Scientist: The target is a t-SNARE coiled-coil homology domain-containing protein from Pseudomonadota: MDAITVRIREINVVTSTIASAVEEQSTATQEIVRNVAQAATGTAEVTSNIAGVAQASEDTGAAASQVLASASELSRQSEHLTSEVHRFLQSVRAA

The starting design is an 84-residue minibinder: SKEIILRRAEKIEKILEKIQVQLDIMAANLKKIKKNLKVFKKYGPENAKKTEAYIKDAEAGMKIQEDYMEAVDKLIKKLKKLIS

Co-folded model of the target and the binder:
């Protein structure tokens, strides 16, 4: 078994491991989005129940909006990562 | 070719960097929400407690995602060495 064949085998193993890790990352992203949405809902309910704490409620609402925006962008980038990893794997397997 | 594979690996590394930026922003804002929930607990303890639990679960998911991203980054770097 020459060095080129050993390198190709190692590349294939690493490539398969990358694909598995990206799939698990995608699942973790979906759970992050779900839990952040629930936290944002709970934050909105706390804000509406507290009449005398207008300033802290406004700051908390702004932070919750930023968390939701970041979760949305995270979801989009995770789909982009999955697509690019699939293209990467196709390029490696075609070589 | 080797150049195509390396170019795609660099693209993946850039995407991982963008994801890390969003995780950092999310962590900072979740920290702000947790701090304010301590103030709100007096007026809505049930909702504040539920929100705190969801934030905790979200933070656990973020840690898991960071671990997978680190693993992917290391594997990409190893692959780049094997190709070169």
């Amino acid at each position: 078994m020459d060095a080129i064949t050993v390198r190709i085998r190692e590349i294939n193993v690493v490539t398969s491991t990358i694909a598995s890790a990206v799939e698990e990352q995608s699942t973790a992203t979906q759970e992050i989005v779900r839990n952040v949405a629930q936290a944002a809902t709970g934050t909105a309910e706390v804000t509406s129940n507290i009449a005398g704490v207008a300033q802290a409620s406004e700051d908390t609402g702004a932070a919750a909006s930023q968390v939701l925006a970041s979760a949305s962008e995270l979801s989009r980038q995770s789909e982009h990562l999955t697509s690019e990893v699939h293209r990467f794997l196709q390029s490696v397997r075609a070589a | 070719s080797k150049e195509i594979i390396l170019r795609r690996a660099e693209k993946i590394e850039k995407i991982l960097e963008k994801i890390q930026v969003q995780l950092d922003i999310m962590a900072a804002n979740l920290k702000k929400i947790k701090k304010n929930l301590k103030v709100f607990k007096k007026y809505g303890p049930e909702n504040a407690k539920k929100t705190e639990a969801y934030i905790k679960d979200a933070e656990a998911g973020m840690k898991i995602q960071e671990d997978y991203m680190e693993a992917v980054d290391k594997l990409i770097k190893k692959l780049k060495k094997l190709i070169s």

How does it sit?

Colleague: Every structure and outcome here is predicted, and none rests on a binding measurement. The binder lays two helices along the helical target. Its first runs from target Phe88 past Leu81, Leu74 and Val67 toward Val53. Its second returns along target Ala39, Gln25 and Ile11.

Scientist: Take I12Y with L75P. Binder Ile12 rests against target Glu84, Val85 and Phe88, and binder Leu75 against target Val14, Thr17 and Ile18.

Colleague: The pair is expected to hurt, and no reliable bound arrangement emerges. Proline probably disrupts the second helix, and tyrosine may crowd its site, but their effects can't be separated.

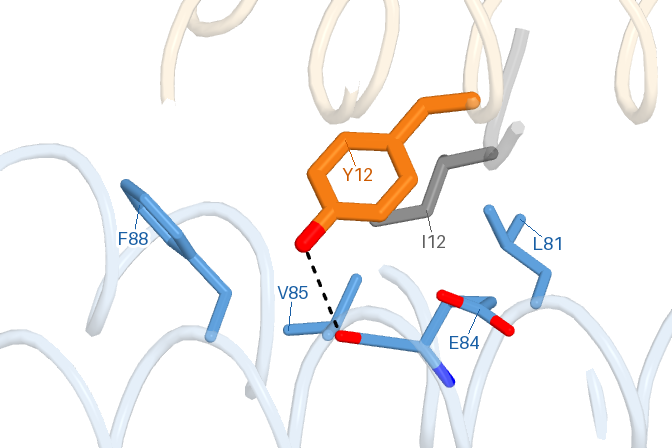
I12Y, with the old side chain gray, the new one orange, and target Leu81, Glu84, Val85 and Phe88 blue. Dashes in these pictures mark polar contacts in a single prediction; a bond that most other predictions lack is treated as absent in the text.

Scientist: What about N29F? Binder Asn29 lies against target Ala63 and Gln66.

Colleague: Predicted affinity decreases, so the starting design stays. The mutant can't be placed on the target with confidence, leaving no contacts to explain the loss.

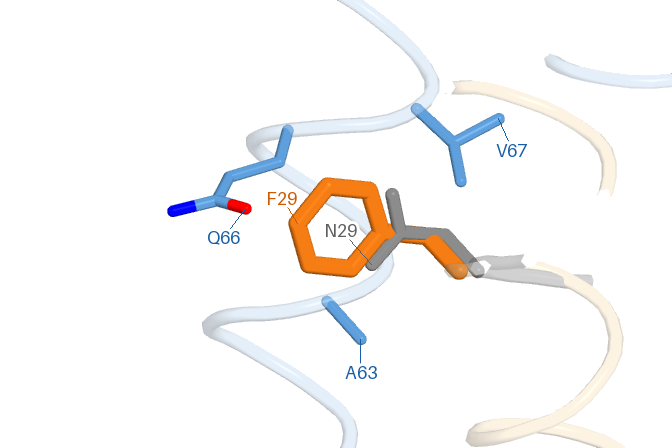
N29F beside target Ala63, Gln66 and Val67.

Scientist: And I19S? Binder Ile19, in the first helix, touches target Leu74, Gln77 and Leu81.

Colleague: That gives a large predicted gain and becomes the best design so far. The serine hydrogen-bonds with target Gln77, including through backbone. Binder Gln22 now reaches target Leu74, and binder Met26 target Val67, although binder Lys11 and Lys18 lose some packing. A small polar side chain may satisfy the glutamine while letting the helices settle together.

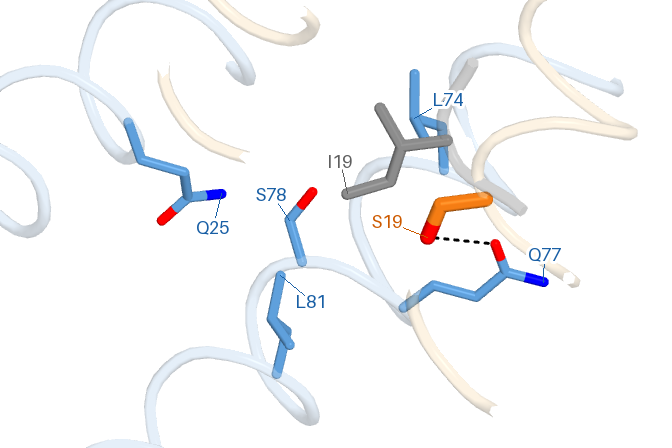
I19S among target Leu74, Gln77, Ser78 and Leu81.

Scientist: On that background, what do N47R and Y54F do? In the second helix, binder Asn47 touches target Val46, and binder Tyr54 target Gln38 and Ala39.

Colleague: They are predicted to stabilize the complex, and both carry forward. The arginine keeps the contact with target Val46 and hydrogen-bonds to its backbone. The phenylalanine nestles among target Val36, Ala39, Ala40, Ala64 and Val67, a nonpolar patch that plausibly suits a ring without a hydroxyl. Either edit could be responsible.

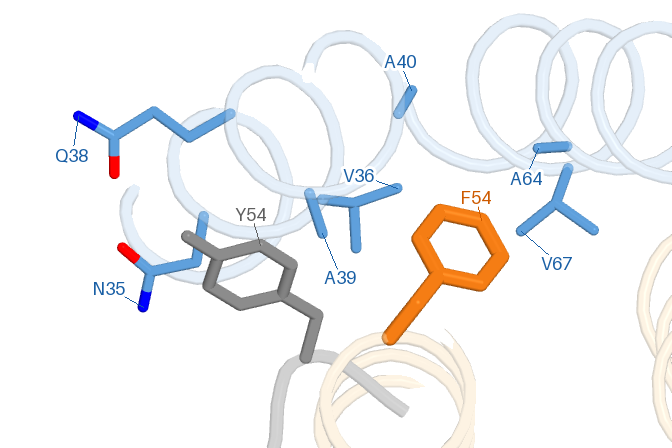
Y54F with target Val36, Gln38, Ala39, Ala40, Ala64 and Val67.

Scientist: Consider I5N with Y43N. Binder Ile5 meets target Phe88, Ser91 and Val92, while binder Tyr43 meets target Val53.

Colleague: Predicted affinity is about the same, and neither is kept. Binder Asn5 loses target Val92 but hydrogen-bonds to target Ser91, as binder Arg8 gives up its own bond there. Binder Asn43 still touches target Val53. The exchanges may cancel out.

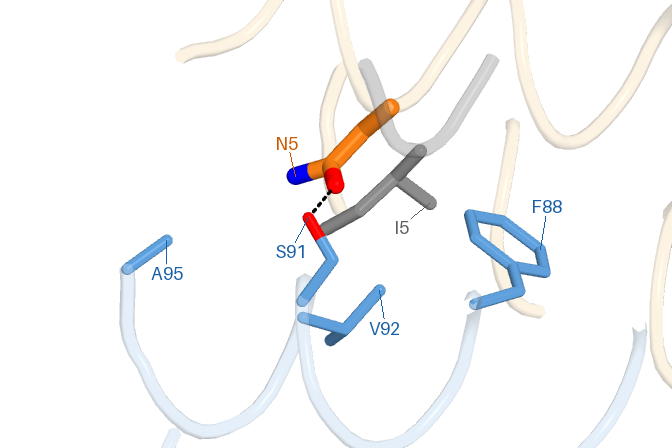
I5N near target Phe88, Ser91 and Val92.

Scientist: How about Q22N with L79A? Binder Gln22 hydrogen-bonds to target Ser70 and touches Glu73 and Leu74. Binder Leu79 sits against target Ile11 and Phe88.

Colleague: The pair is predicted to be roughly neutral and is set aside. The asparagine hydrogen-bonds to target Gln77 instead, and the alanine retains only target Phe88. Packing shifts elsewhere, with binder Leu75 reaching target Leu89, which may compensate.

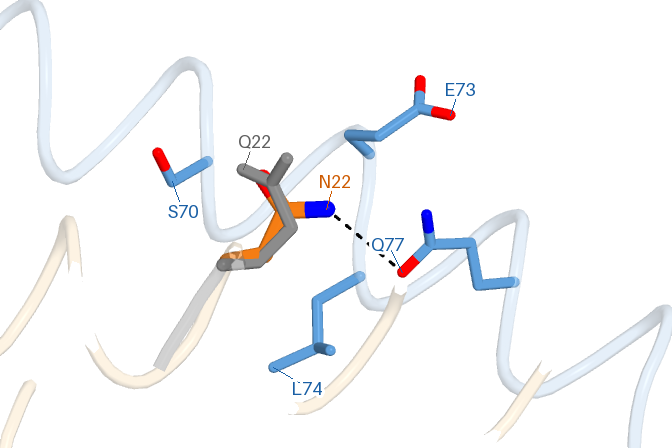
Q22N alongside target Ser70, Glu73, Leu74 and Gln77.

Scientist: What does K32E do? Binder Lys32 only grazes target Ala63.

Colleague: Little change is expected, so lysine stays. The glutamate lies near the similarly charged target Asp59, but this position seems too peripheral for that to matter.

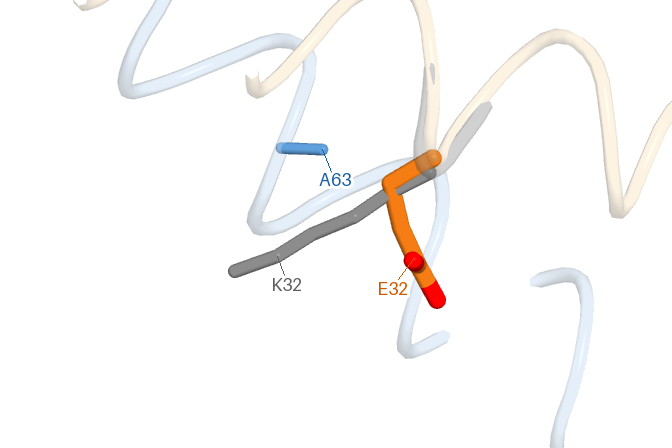
K32E next to target Ala63.

Scientist: Take S19D with I64K. Binder Ser19 hydrogen-bonds to target Gln77, and binder Ile64 leans on target Gln25 and Ala28.

Colleague: This mutant is a predicted loss. The aspartate touches target Leu74 and still bonds to Gln77, but the backbone bond disappears. The lysine hardly reaches target Gln25, and binder Val72 leaves target Leu81. Placing charge near nonpolar packing could be costly at either site.

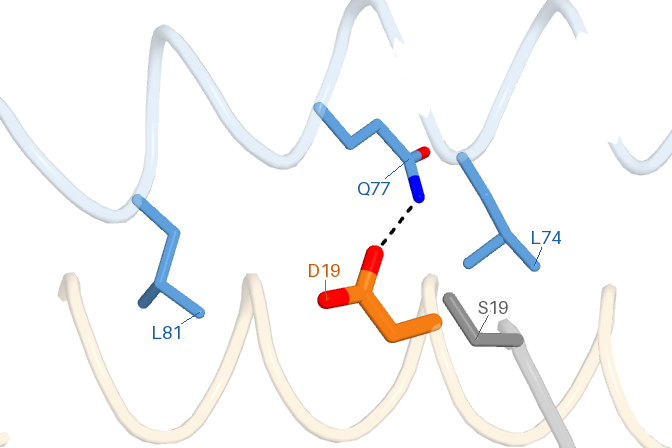
S19D facing target Leu74, Gln77 and Leu81.

Scientist: And F40Q? Binder Phe40, late in the first helix, covers target Ala56, Ser57 and Thr60.

Colleague: Predicted affinity holds about level, and the edit isn't kept. Glutamine merely brushes target Ser57 and Thr60, suggesting that the ring's packing adds little.

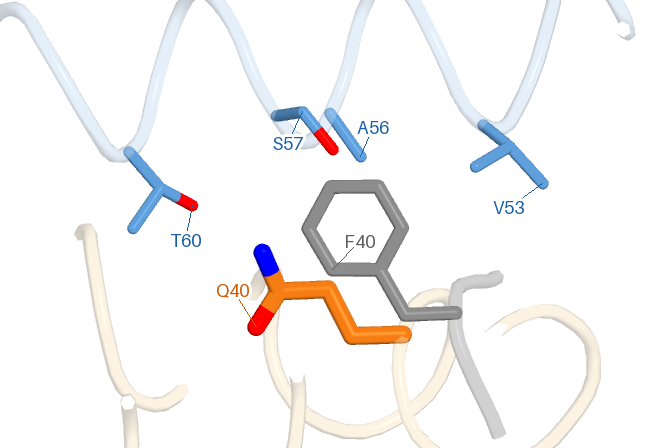
F40Q by target Val53, Ala56, Ser57 and Thr60.

Scientist: What about I76M? Binder Ile76, in the second helix, contacts target Phe88.

Colleague: No real change is predicted, so isoleucine remains. Methionine meets the same ring, and either hydrophobic side chain apparently serves.

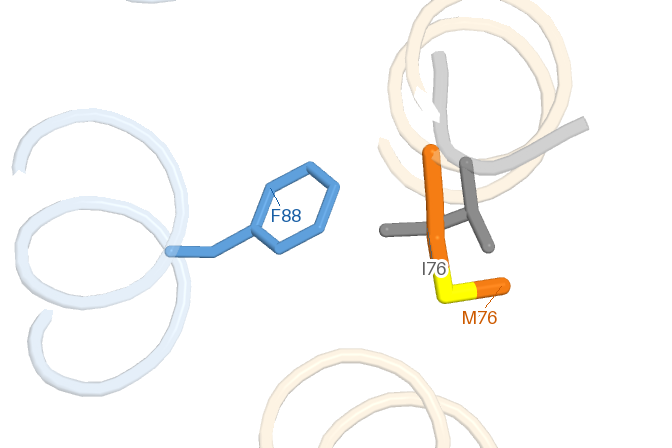
I76M beside target Phe88.

Scientist: Consider N29Y with L82V. Binder Asn29 touches target Ala63 and Gln66, and binder Leu82 target Arg7 and Ile11.

Colleague: Predicted stability is much the same, and neither carries forward. Tyrosine keeps the asparagine's partners, while valine only skims target Arg7. An aromatic ring can therefore fit at binder position 29, at least in this background, so bulk alone doesn't explain the N29F result.

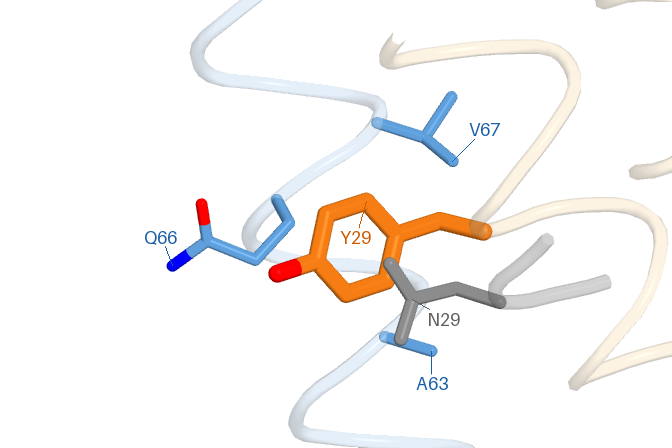
N29Y with target Ala63, Gln66 and Val67.

Scientist: How do R8E and N36M fare? Binder Arg8 lies along target Arg87 and Phe88 and hydrogen-bonds to Ser91. Binder Asn36 touches target Ala56 and hydrogen-bonds to Thr60.

Colleague: They are predicted to destabilize the complex greatly. Glutamate keeps only target Phe88, and methionine only target Ala56. An acid might look attractive near target Arg87, but the lost hydrogen bonds and packing probably matter more. This mutant doesn't separate the edits.

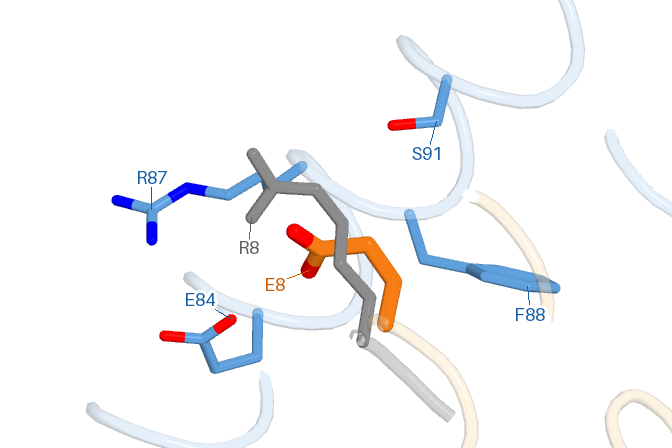
R8E among target Glu84, Arg87, Phe88 and Ser91.

Scientist: Take R47N with F54A. Binder Arg47 bonds to the backbone of target Val46, and binder Phe54 occupies the patch around target Val36, Ala64 and Val67.

Colleague: Predicted affinity decreases, and the binder sits differently. The asparagine now hydrogen-bonds to target Gln25 and the alanine touches target Ile18, both far from the earlier partners. The replaced residues may together hold this helix in register.

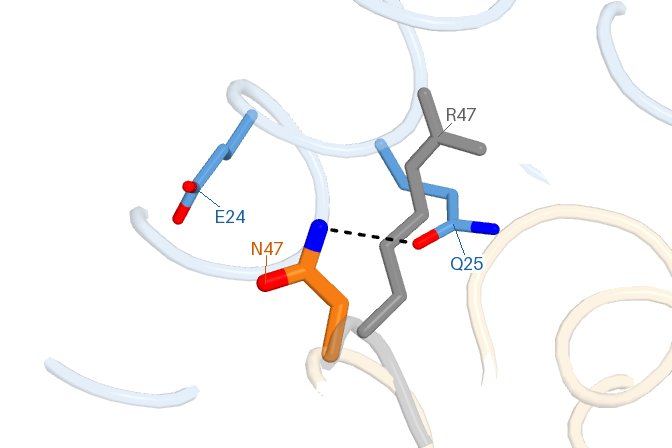
R47N near target Glu24 and Gln25, with the old binder superimposed on the new pose.

Scientist: What about M26I with Q65E? Binder Met26 rests on target Val67, Ser70 and Ala71, and binder Gln65 on target Leu74.

Colleague: They are expected to make little difference and aren't kept. Both replacements preserve those partners, and the glutamate adds target Gln25. Elsewhere, binder Asp57 gains a hydrogen bond to target Asn35 while binder Leu30 loses target Val67, among other shifts that may balance.

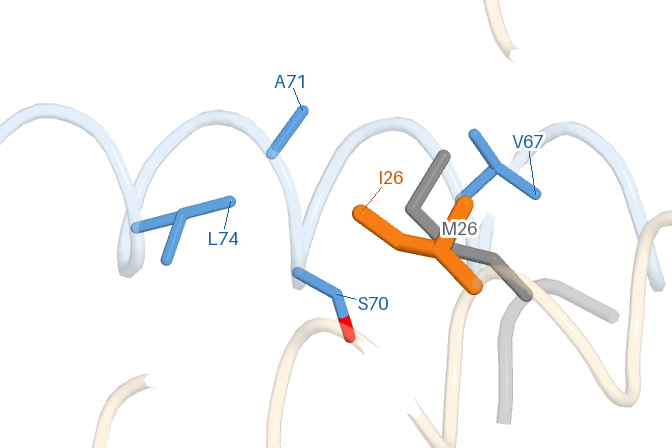
M26I against target Val67, Ser70, Ala71 and Leu74.

Scientist: And F40T? Binder Phe40 still lies over target Ala56, Ser57 and Thr60.

Colleague: Predicted affinity scarcely moves, so phenylalanine stays. Threonine contacts only target Ala56. As with glutamine, the large ring appears dispensable here.

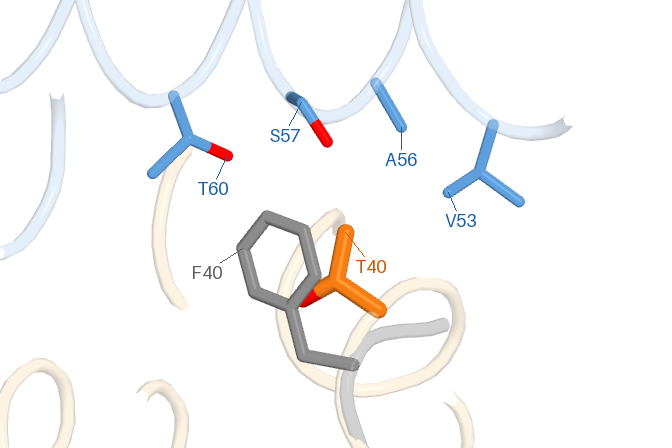
F40T near target Val53, Ala56, Ser57 and Thr60.

Scientist: Consider R8W with F40Q. Binder Arg8 engages target Arg87, Phe88 and Ser91, and binder Phe40 target Ala56, Ser57 and Thr60.

Colleague: That is a large predicted loss. The glutamine makes only glancing contact, but F40Q alone is neutral, which points to R8W. Tryptophan lies against target Glu84, Val85 and Phe88 and bonds to the Glu84 backbone, abandoning Ser91. Binder Ile5 and Ile12 also lose packing, so the bulky ring probably unsettles its neighbours.

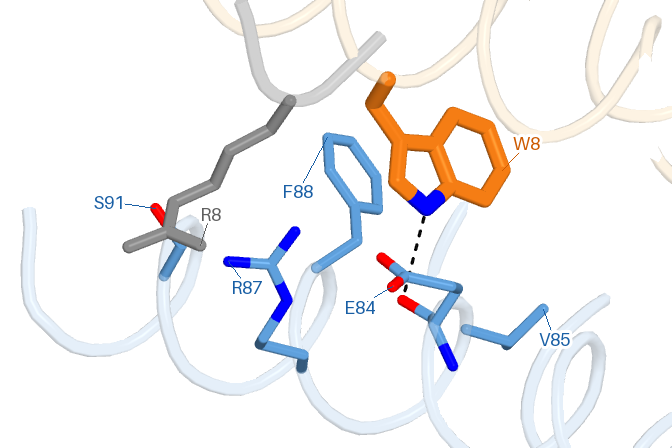
R8W with target Glu84, Val85, Arg87, Phe88 and Ser91.

Scientist: How about G44D with L79I? Binder Gly44, in the connecting loop, has no lasting target contact. Binder Leu79 touches target Ile11 and Phe88.

Colleague: Predicted affinity increases, and both are kept. Isoleucine retains those partners and adds target Val92, while binder Leu75 gains target Leu89. The aspartate just brushes target Val46. Better hydrophobic packing is a plausible cause, though an effect on the loop can't be excluded.

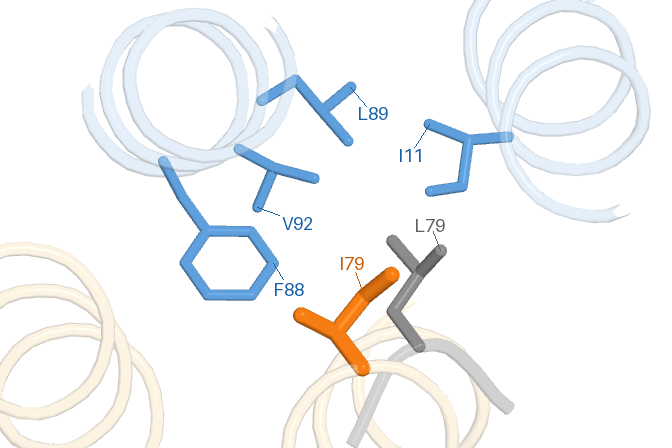
L79I among target Ile11, Phe88, Leu89 and Val92.

Scientist: Which design is best overall?

Colleague: The one carrying I19S, G44D, N47R, Y54F and L79I, a large predicted gain over the start with a confidently modelled interface: SKEIILRRAEKIEKILEKSQVQLDIMAANLKKIKKNLKVFKKYDPERAKKTEAFIKDAEAGMKIQEDYMEAVDKLIKKIKKLIS

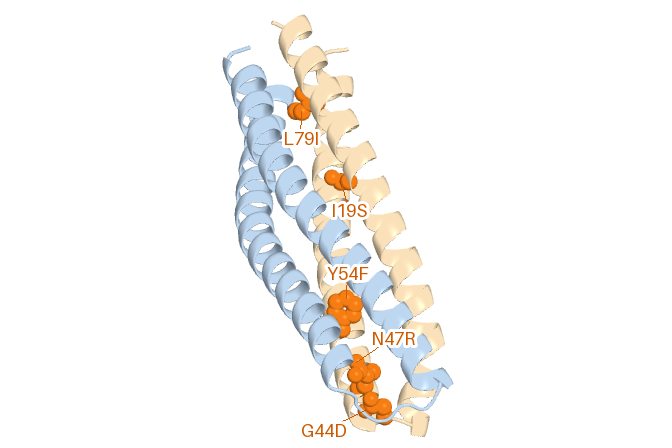
The whole final complex, with the target pale blue, the binder pale orange, and side chains that differ from the start as orange spheres.

Scientist: So what does this target want from a binder?

Colleague: The predictions favor a long hydrophobic seam. Binder Ile12, Ile76 and Ile79 gather around target Phe88, binder Ile15, Leu16 and Val72 around target Leu81, and binder Met26, Leu30 and Phe54 around target Val67.

Along that seam, they favor a small, neutral hydrogen-bonding residue at binder position 19, facing target Gln77, and arginine at binder position 8, reaching target Ser91. Binder Arg47 with Phe54, and Asp44 with Ile79, are supported only as pairs. Binder positions 32, 40 and 76 tolerate the replacements tried.

The predictions argue against tryptophan at binder position 8 and, in the starting background, phenylalanine at 29. From paired edits, with less certain blame, they also disfavor tyrosine at 12 with a helix proline at 75, charges at 19 and 64, glutamate at 8 with methionine at 36, and shrinking the side chains at 47 and 54 together.